A binding site that mixes opposite charges with exposed hydrophobic side chains poses a chemical problem: a partner must cover the greasy patches without burying a charge unpaired or placing it beside its like. The site here, built of strands and loops, belongs to SPRY domain-containing SOCS box protein 3, and the binder is a nanobody.

Target sequence: MHGHVGEHWEWDMDAKSPAARLSPCRRAVYFHTDPVLESEGTAGVRGTKGFSHGEHYWEIEFLEPPCGSSVMVGLGTKKALLHTGNYQFIDLLGMDCESWGLSYKGSVWHGGESRTYTQPFYDKSTVIGVLLNLHTGTLVFYRNGSSLGLAFSGLDQVGAPLYPLVSSTAPETELFLGLRTCQFTSLQERCLQAIAQTLGQRAAADSLPLPAALQEQLGVRWGHPSRTLLGVRT

Starting nanobody: QVQLVESGGGLVQAGGSLRLSCAASRSDLSLLIIGWYRQAPGKQRELVADIDHRGYTNYADSVKGRFTIARDNAKNTAYLQMNSLKPEDTAVYYCNAHNPRNLEGFLWGQGTQVTVSS

Computed backbone of the complex, before any changes:
């Protein structure tokens, strides 16, 4: 993504379905791998990083052809459900208002509702990109580097950090987290990020000779999410 | 059948540089996810850097801007360039190669000691 820089995050070992297993690098996820048990529902995995500001882009590679009732790529809040049992094979991402998802069958989901968005994709090595812009509140998916257009709007109004998510009902699903990048939309935002990286964590923000609004924005960036009028600059 | 051979570890003064190498036999490293991990005494093994089969790199926050992972396809070798070394970087460093299509396809090198003196 042009103008973006890399950012570090992976799949969260502490925020996943029991039916999901992660590679040692925490970037590959394998679903329903128990050799004795068949899939009994839908399994999900959350990324370690929640986004509250800026523009974020990440890529999910399908290492095997998708199959079964549902395989999805998307995002959601910490309240998003990550697992179902009792043979509930559902489009988990977007089943309620806590998540948004794209199914390999080409539909996008949010709030329990779906619409046709793109053609189904069945090939191995398909790369789905997710572009989250928290200044415009837009969510756009990419297929093999090509934009599929606006999927959802209003994501800037959620009021909680948004985390990458994947889900699958099928035991042959293998997904790989590839590129992860971000960009901030203002020089002030870029300067705040540089200050935070130079000075380390939030403990120093209150001591900086900055206006209170900028000190607050440093606090939000360091993991204290607060969407106040003083912190909004777009 | 695939074996990973690590080299380049040693003792270096703080602020110095070191380059680790990971060479493979009988496998094309360009098709694999190659990672460098480290384990300090009494700590869990942690990711330092990786480069995936598409060439995208990823770094732990503690090494970002100081370490660079690279792949040389002509030599079938992956490298970890470590600059501005700190005593906190002292650990055994392990190369890992993994086929992203196979959960049990992980290969680990033997480890190489890196010691950074103050």
């Amino acid at each position: 993504m042009h103008g973006h820089v890399g950012e570090h995050w992976e799949w969260d070992m502490d925020a996943k379905s029991p039916a999901a297993r992660l590679s040692p690098c925490r970037r590959a996820v394998y679903f329903h791998t128990d050799p004795v048990l068949e899939s009994e529902g839908t399994a999900g995995v959350r990324g370690t990083k929640g986004f509250s500001h800026g523009e974020h882009y990440w890529e999910i590679e399908f290492l095997e052809p998708p199959c079964g009732s549902s395989v999805m790529v998307g995002l959601g809040t910490k309240k998003a459900l990550l697992h179902t049992g009792n043979y509930q094979f559902i489009d988990l991402l977007g089943m309620d208002c806590e998540s948004w998802g794209l199914s390999y069958k080409g539909s996008v989901w949010h709030g329990g509702e779906s619409r046709t968005y793109t053609q189904p994709f069945y090939d191995k090595s398909t790369v789905i990109g997710v572009l989250l812009n928290l200044h415009t509140g837009t969510l756009v998916f990419y297929r093999n580097g090509s934009s599929l257009g606006l999927a959802f709007s209003g994501l800037d109004q959620v009021g909680a950090p948004l985390y990458p998510l994947v889900s699958s009902t099928a035991p042959e699903t293998e997904l790989f987290l590839g590129l992860r990048t971000c960009q901030f939309t203002s020089l002030q935002e870029r300067c705040l990020q540089a200050i935070a990286q130079t000075l380390g964590q939030r403990a120093a923000a209150d001591s900086l000779p900055l206006p209170a609004a900028l000190q607050e924005q440093l606090g939000v960036r360091w993991g204290h999410p607060s969407r106040t009028l003083l912190g909004v600059r777009t | 059948q695939v074996q990973l051979v690590e080299s380049g570890g040693g003792l270096v003064q703080a602020g110095g540089s070191l380059r680790l190498s990971c060479a493979a036999s009988r496998s094309d490293l360009s098709l694999l996810i190659i990672g460098w991990y480290r384990q300090a005494p009494g700590k869990q093994r942690e990711l330092v850097a990786d480069i995936d089969h598409r060439g995208y790199t990823n770094y732990a926050d503690s090494v970002k801007g100081r370490f660079t992972i690279a792949r040389d396809n002509a030599k079938n070798t992956a490298y970890l360039q470590m600059n501005s070394l700190k005593p906190e970087d002292t650990a055994v460093y392990y190369c890992n190669a993994h086929n992203p299509r196979n959960l049990e396809g992980f290969l680990w090198g033997q480890g190489t000691q890196v010691t950074v003196s103050s």

Numbering runs sequentially along each chain, without an antibody scheme. Every structure is modelled, and every verdict on binding is a prediction drawn from the modelled interface, not a measurement. Each design makes substitutions in the baseline, the best nanobody so far.

We begin with R54E+P100E. In CDR2, Arg54 forms a salt bridge with the target's Glu59; in CDR3, Pro100 rests against the target's Leu63 and hydrogen-bonds through its backbone to target Tyr30. Set against the baseline, the variant is a weaker predicted binder and is dropped. It has no reliable pose, plausibly because one new carboxylate faces an acid and the other a hydrophobic patch.

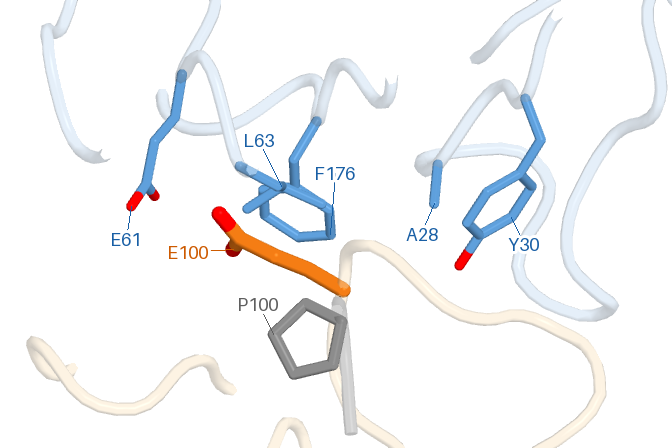
P100E, overlaid on the earlier pose, near target Tyr30, Leu63 and Phe176, with the old side chain gray, the new one orange and target residues blue. The close-ups each come from a single predicted structure, whose polar contacts are dashed; the discussion ignores those that don't recur across predictions.

Next is N58D+H98D. Asn58 in CDR2 hydrogen-bonds to the target's His8 and Arg180, and His98 in CDR3 to its Tyr30. Predicted binding improves, making this the baseline. Asp58 keeps the bond to His8 and forms a salt bridge with Arg180, while Asp98 bonds to the backbone of target Cys25. The new charge pair is a likely contributor, though the substitutions are not separated.

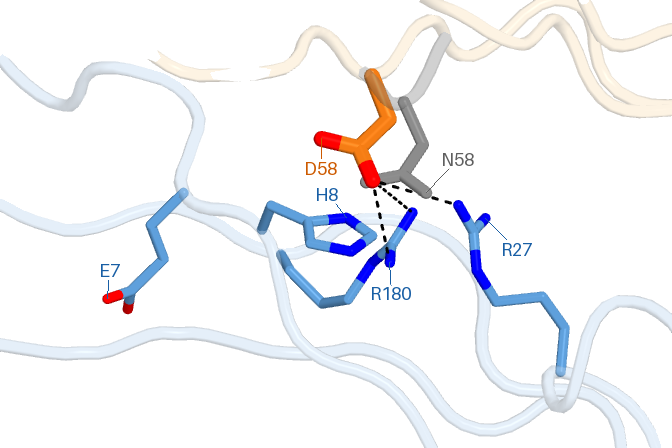
N58D with target His8 and Arg180.

D50E+R101H alters Asp50 in CDR2, salt-bridged to the target's Arg27, and Arg101 in CDR3, which pairs with the target's Glu64 and both touches Leu63 and bonds to its backbone. The computed call is far worse, and the baseline stays. No dependable pose emerges. Glutamate keeps the charge but may be too long, while histidine is shorter than arginine and mostly neutral.

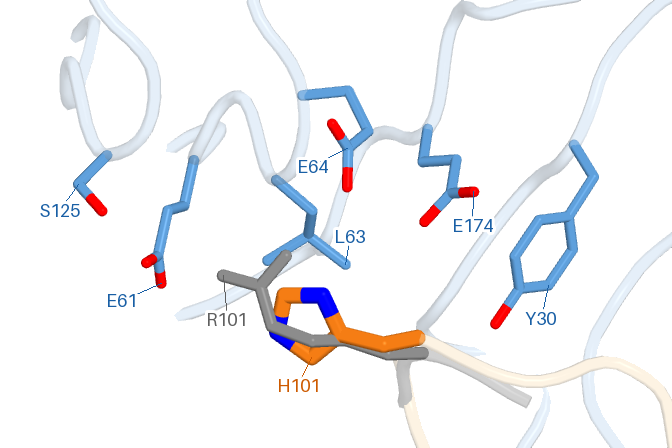
R101H with target Leu63 and Glu64.

D50L+H53L replaces the same aspartate along with CDR2's His53, which hydrogen-bonds to the target's Glu61 and lies against its Phe176. The predicted grip loosens greatly, and the design is discarded. The model cannot place it with confidence, probably because leucines offer no polar partner to target Arg27 or Glu61.

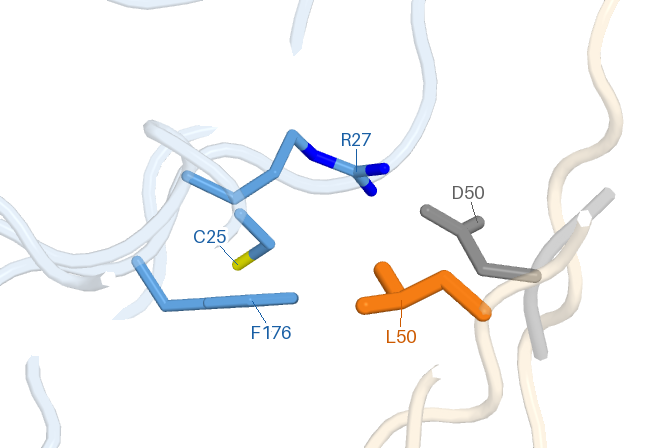
D50L with target Cys25, Arg27 and Phe176.

I33L changes a CDR1 residue that contacts the target's Phe176. The variant is a stronger predicted binder and becomes the baseline. Leu33 lies against target Cys25 and Arg27 instead. Since only this residue changes, the gain is its own; moving the branch one carbon outward apparently improves the fit.

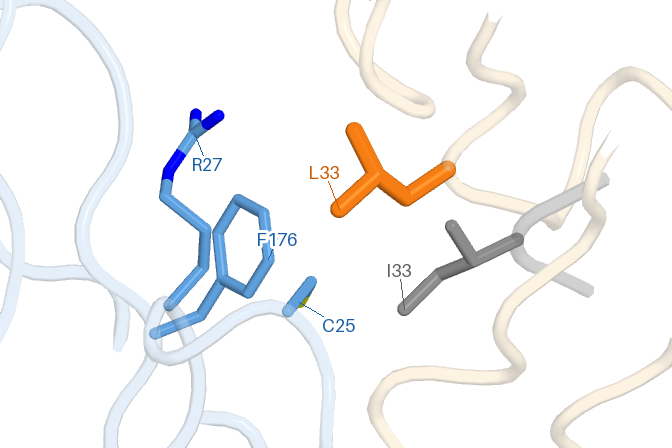
I33L with target Cys25, Arg27 and Phe176.

Consider D58L+R101F, at the aspartate holding target His8 and Arg180 and the arginine holding target Leu63 and Glu64. Modelled binding worsens, so neither is kept. Leu58 and Phe101 still touch His8 and Leu63 respectively, but their polar bonds are gone. The pose shifts, and framework Lys64 loses its bond to the backbone of target Gly6. Hydrophobic contact seems insufficient compensation.

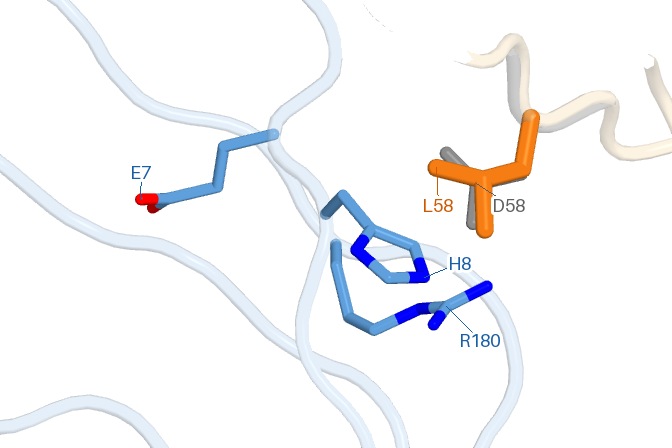
D58L with target His8 and Arg180.

D58L+R101E revisits those residues, with their salt bridges to target Arg180 and Glu64. The prediction is worse, leaving the baseline unchanged. Leu58 again merely touches target His8, and Glu101 contacts target Leu63 but sits near the like charge of Glu64. Repulsion may add to the cost of the lost bridges.

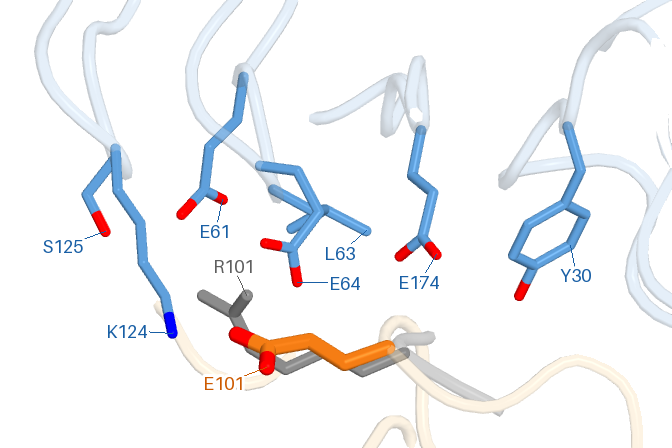
R101E with target Leu63, Glu64 and Lys124.

R101K+N102I changes that arginine, partner to target Leu63 and Glu64, and its neighbor Asn102, which grazes target Tyr30. The predicted grip stays about the same, and the baseline is retained. Lys101 loses the arginine's contacts and approaches the target's positive Lys124, while Ile102 still only brushes Tyr30. Elsewhere, binder Leu103 gains contact with target Arg21 and Leu33 leaves target Arg27. Arg101 thus looks replaceable, hinting that D58L mattered in the preceding designs.

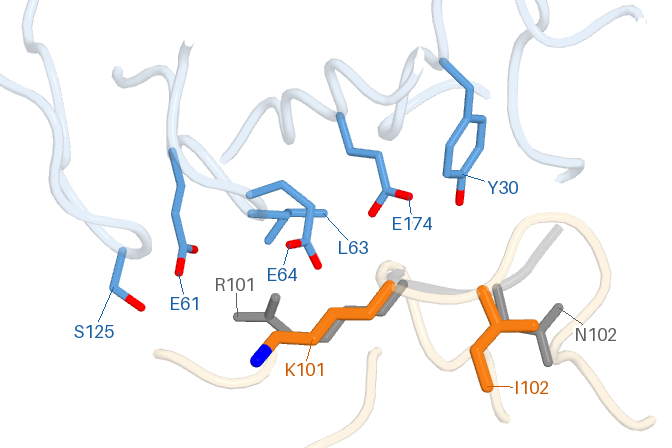
R101K+N102I with target Tyr30, Leu63 and Glu64.

D50Q+D98W replaces the partner of target Arg27 and Asp98, now only skimming target Ser23, Pro24 and Cys25. The variant is a far weaker predicted binder and is set aside. It finds no convincing pose. Glutamine cannot form the salt bridge, and tryptophan may crowd the target's loop.

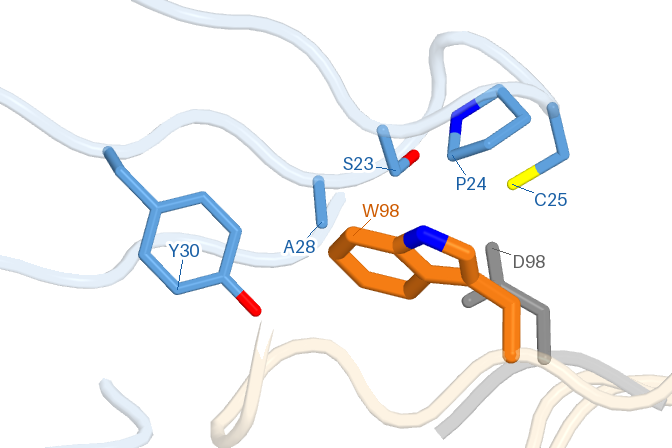
D98W with target Ser23, Pro24 and Cys25.

R54L+D58V acts on the CDR2 salt bridges to target Glu59 and Arg180. Predicted binding worsens sharply, and the baseline stands. No trustworthy pose remains, presumably because both target charges lose their partners.

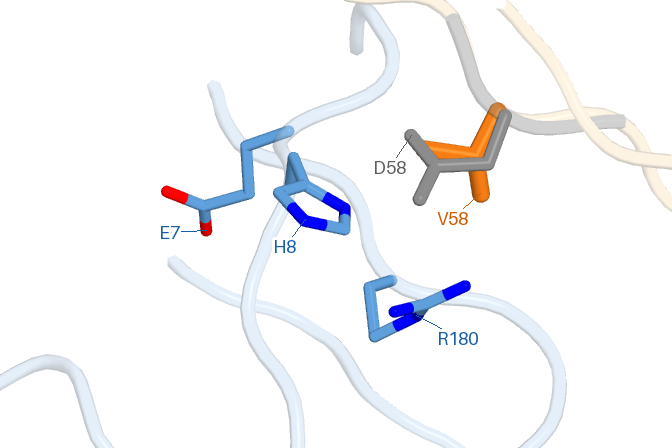
D58V with target His8 and Arg180.

D58N+N102S restores the original amide beside target His8 and Arg180 and shortens the residue grazing target Tyr30. The computed call is worse, so it is not adopted. Asn58 bonds to His8 but loses Arg180, while Ser102 gains a backbone bond to Tyr30 and binder Leu103 meets target Arg21. A loss despite those gains suggests that the charge at 58 matters.

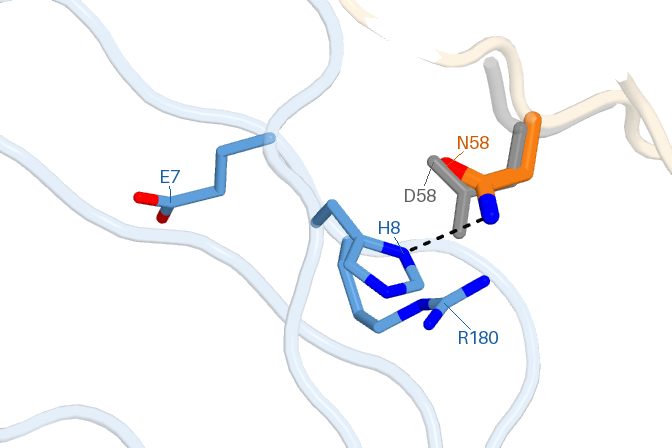
D58N with target His8 and Arg180.

N102Y+F106D alters the same lightly engaged asparagine and CDR3's Phe106, which rests on target Pro24. The predicted grip tightens, giving a new baseline. Tyr102 makes a backbone bond to target Tyr30, Asp106 still touches Pro24, and binder Leu103 reaches target Arg21. The serine design gained the same contacts, so they may help only with Asp58 intact; neither substitution is isolated.

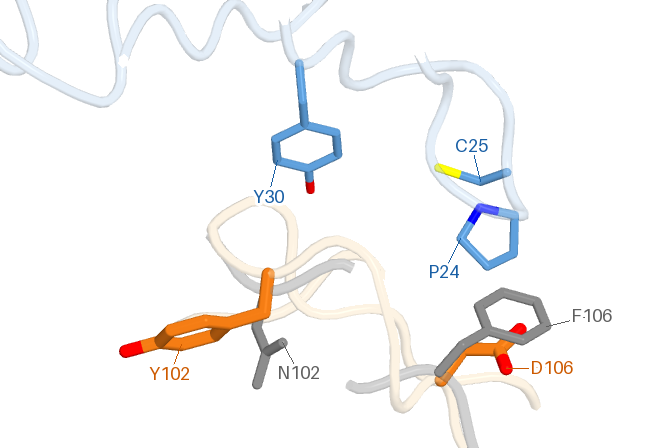
N102Y+F106D with target Pro24 and Tyr30.

P100I+Y102F changes two residues whose backbones bond to target Tyr30, with Pro100 also touching target Phe176. The variant is a stronger predicted binder and is carried forward. Ile100 keeps those contacts and adds target Leu63. Phe102 packs against target Tyr30 and Thr33, and its backbone now bonds to target Glu174. Binder Arg101 also pairs with Glu174, although it loses its bond to Leu63's backbone and other contacts shift. Removing the proline ring and the hydroxyl may let CDR3 settle more closely.

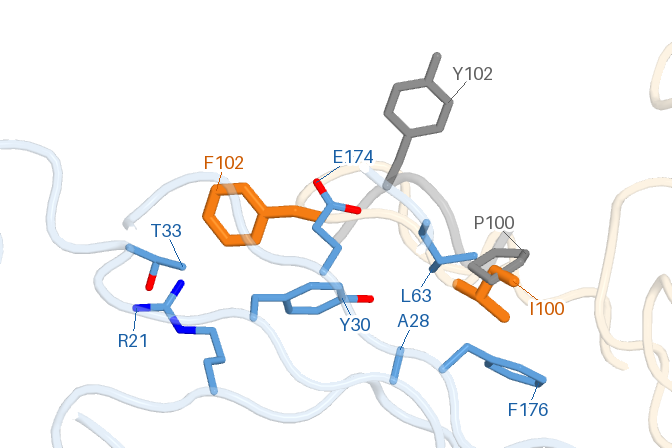
P100I+Y102F, with the old binder overlaid on the new pose, near target Tyr30, Thr33, Leu63, Glu174 and Phe176.

N99R+L103P concerns CDR3 residues that now have no steady target contact. Modelled binding improves, and this becomes the baseline. Neither new residue holds the target either, but binder Glu104 gains a salt bridge with target Arg21 and binder Arg101 a backbone bond to target Tyr30, while Ile100 leaves target Leu63. The effect seems indirect, perhaps through the loop's shape.

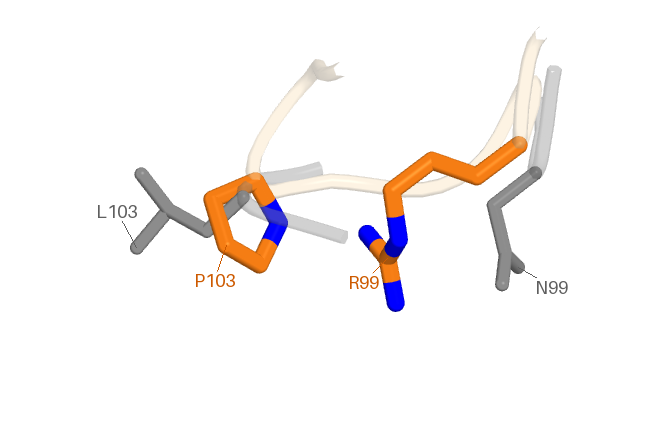
N99R+L103P, with no target residue close enough to draw.

L33D+F102N replaces the leucine against target Cys25 and Arg27 and the phenylalanine against target Tyr30, Thr33 and Glu174. The prediction is far worse, and the baseline is kept. There is no credible pose. Both changes remove hydrophobic surface, but earlier baselines tolerated Asn102, so burying a charge at 33 is the stronger suspect.

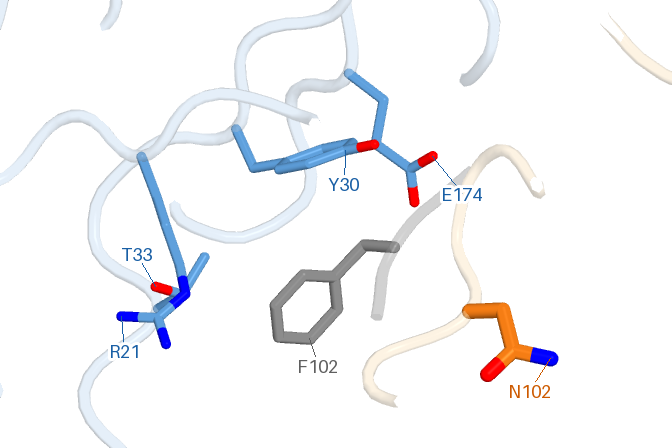
F102N, overlaid on the earlier pose, near target Tyr30, Thr33 and Glu174.

The best design overall carries I33L+N58D+H98D+N99R+P100I+N102F+L103P+F106D. It has a confidently modelled interface and is predicted to bind far better than the start.

Final nanobody: QVQLVESGGGLVQAGGSLRLSCAASRSDLSLLLIGWYRQAPGKQRELVADIDHRGYTDYADSVKGRFTIARDNAKNTAYLQMNSLKPEDTAVYYCNADRIRFPEGDLWGQGTQVTVSS

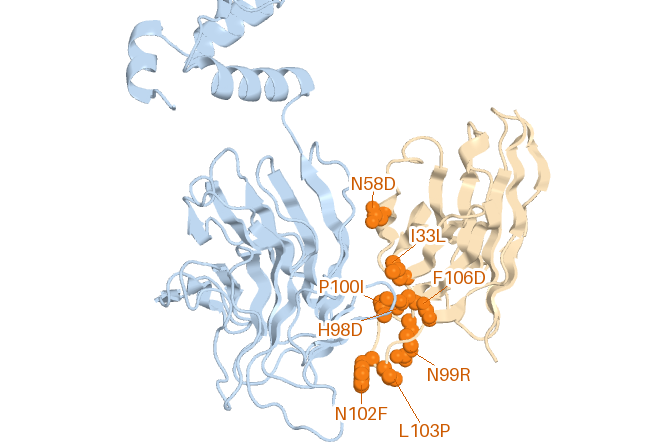
The final complex, with the target pale blue, the binder pale orange and the side chains that differ from the start as orange spheres.

For this target, the predictions favor matched charges in CDR2: Asp50 and Asp52 at the target's Arg27, Asp58 at its Arg180 and His8, and His53 and Arg54 at its Glu61, where that arginine ends up. Every design replacing Asp50, Arg54 or Asp58 fares worse, although each also carries a second substitution.

They also favor hydrophobic side chains at 33, 100 and 102: leucine against target Cys25 and Arg27, isoleucine against target Phe176, and phenylalanine against target Tyr30 and Thr33. CDR3 adds backbone bonds to Tyr30, with Arg101 pairing with target Glu64 and Glu174, and Glu104 with target Arg21. The changes to avoid, on these predictions, are trading CDR2 salt bridges for hydrophobic contact, lengthening Asp50, and placing acids at 33, 54, 100 or 101.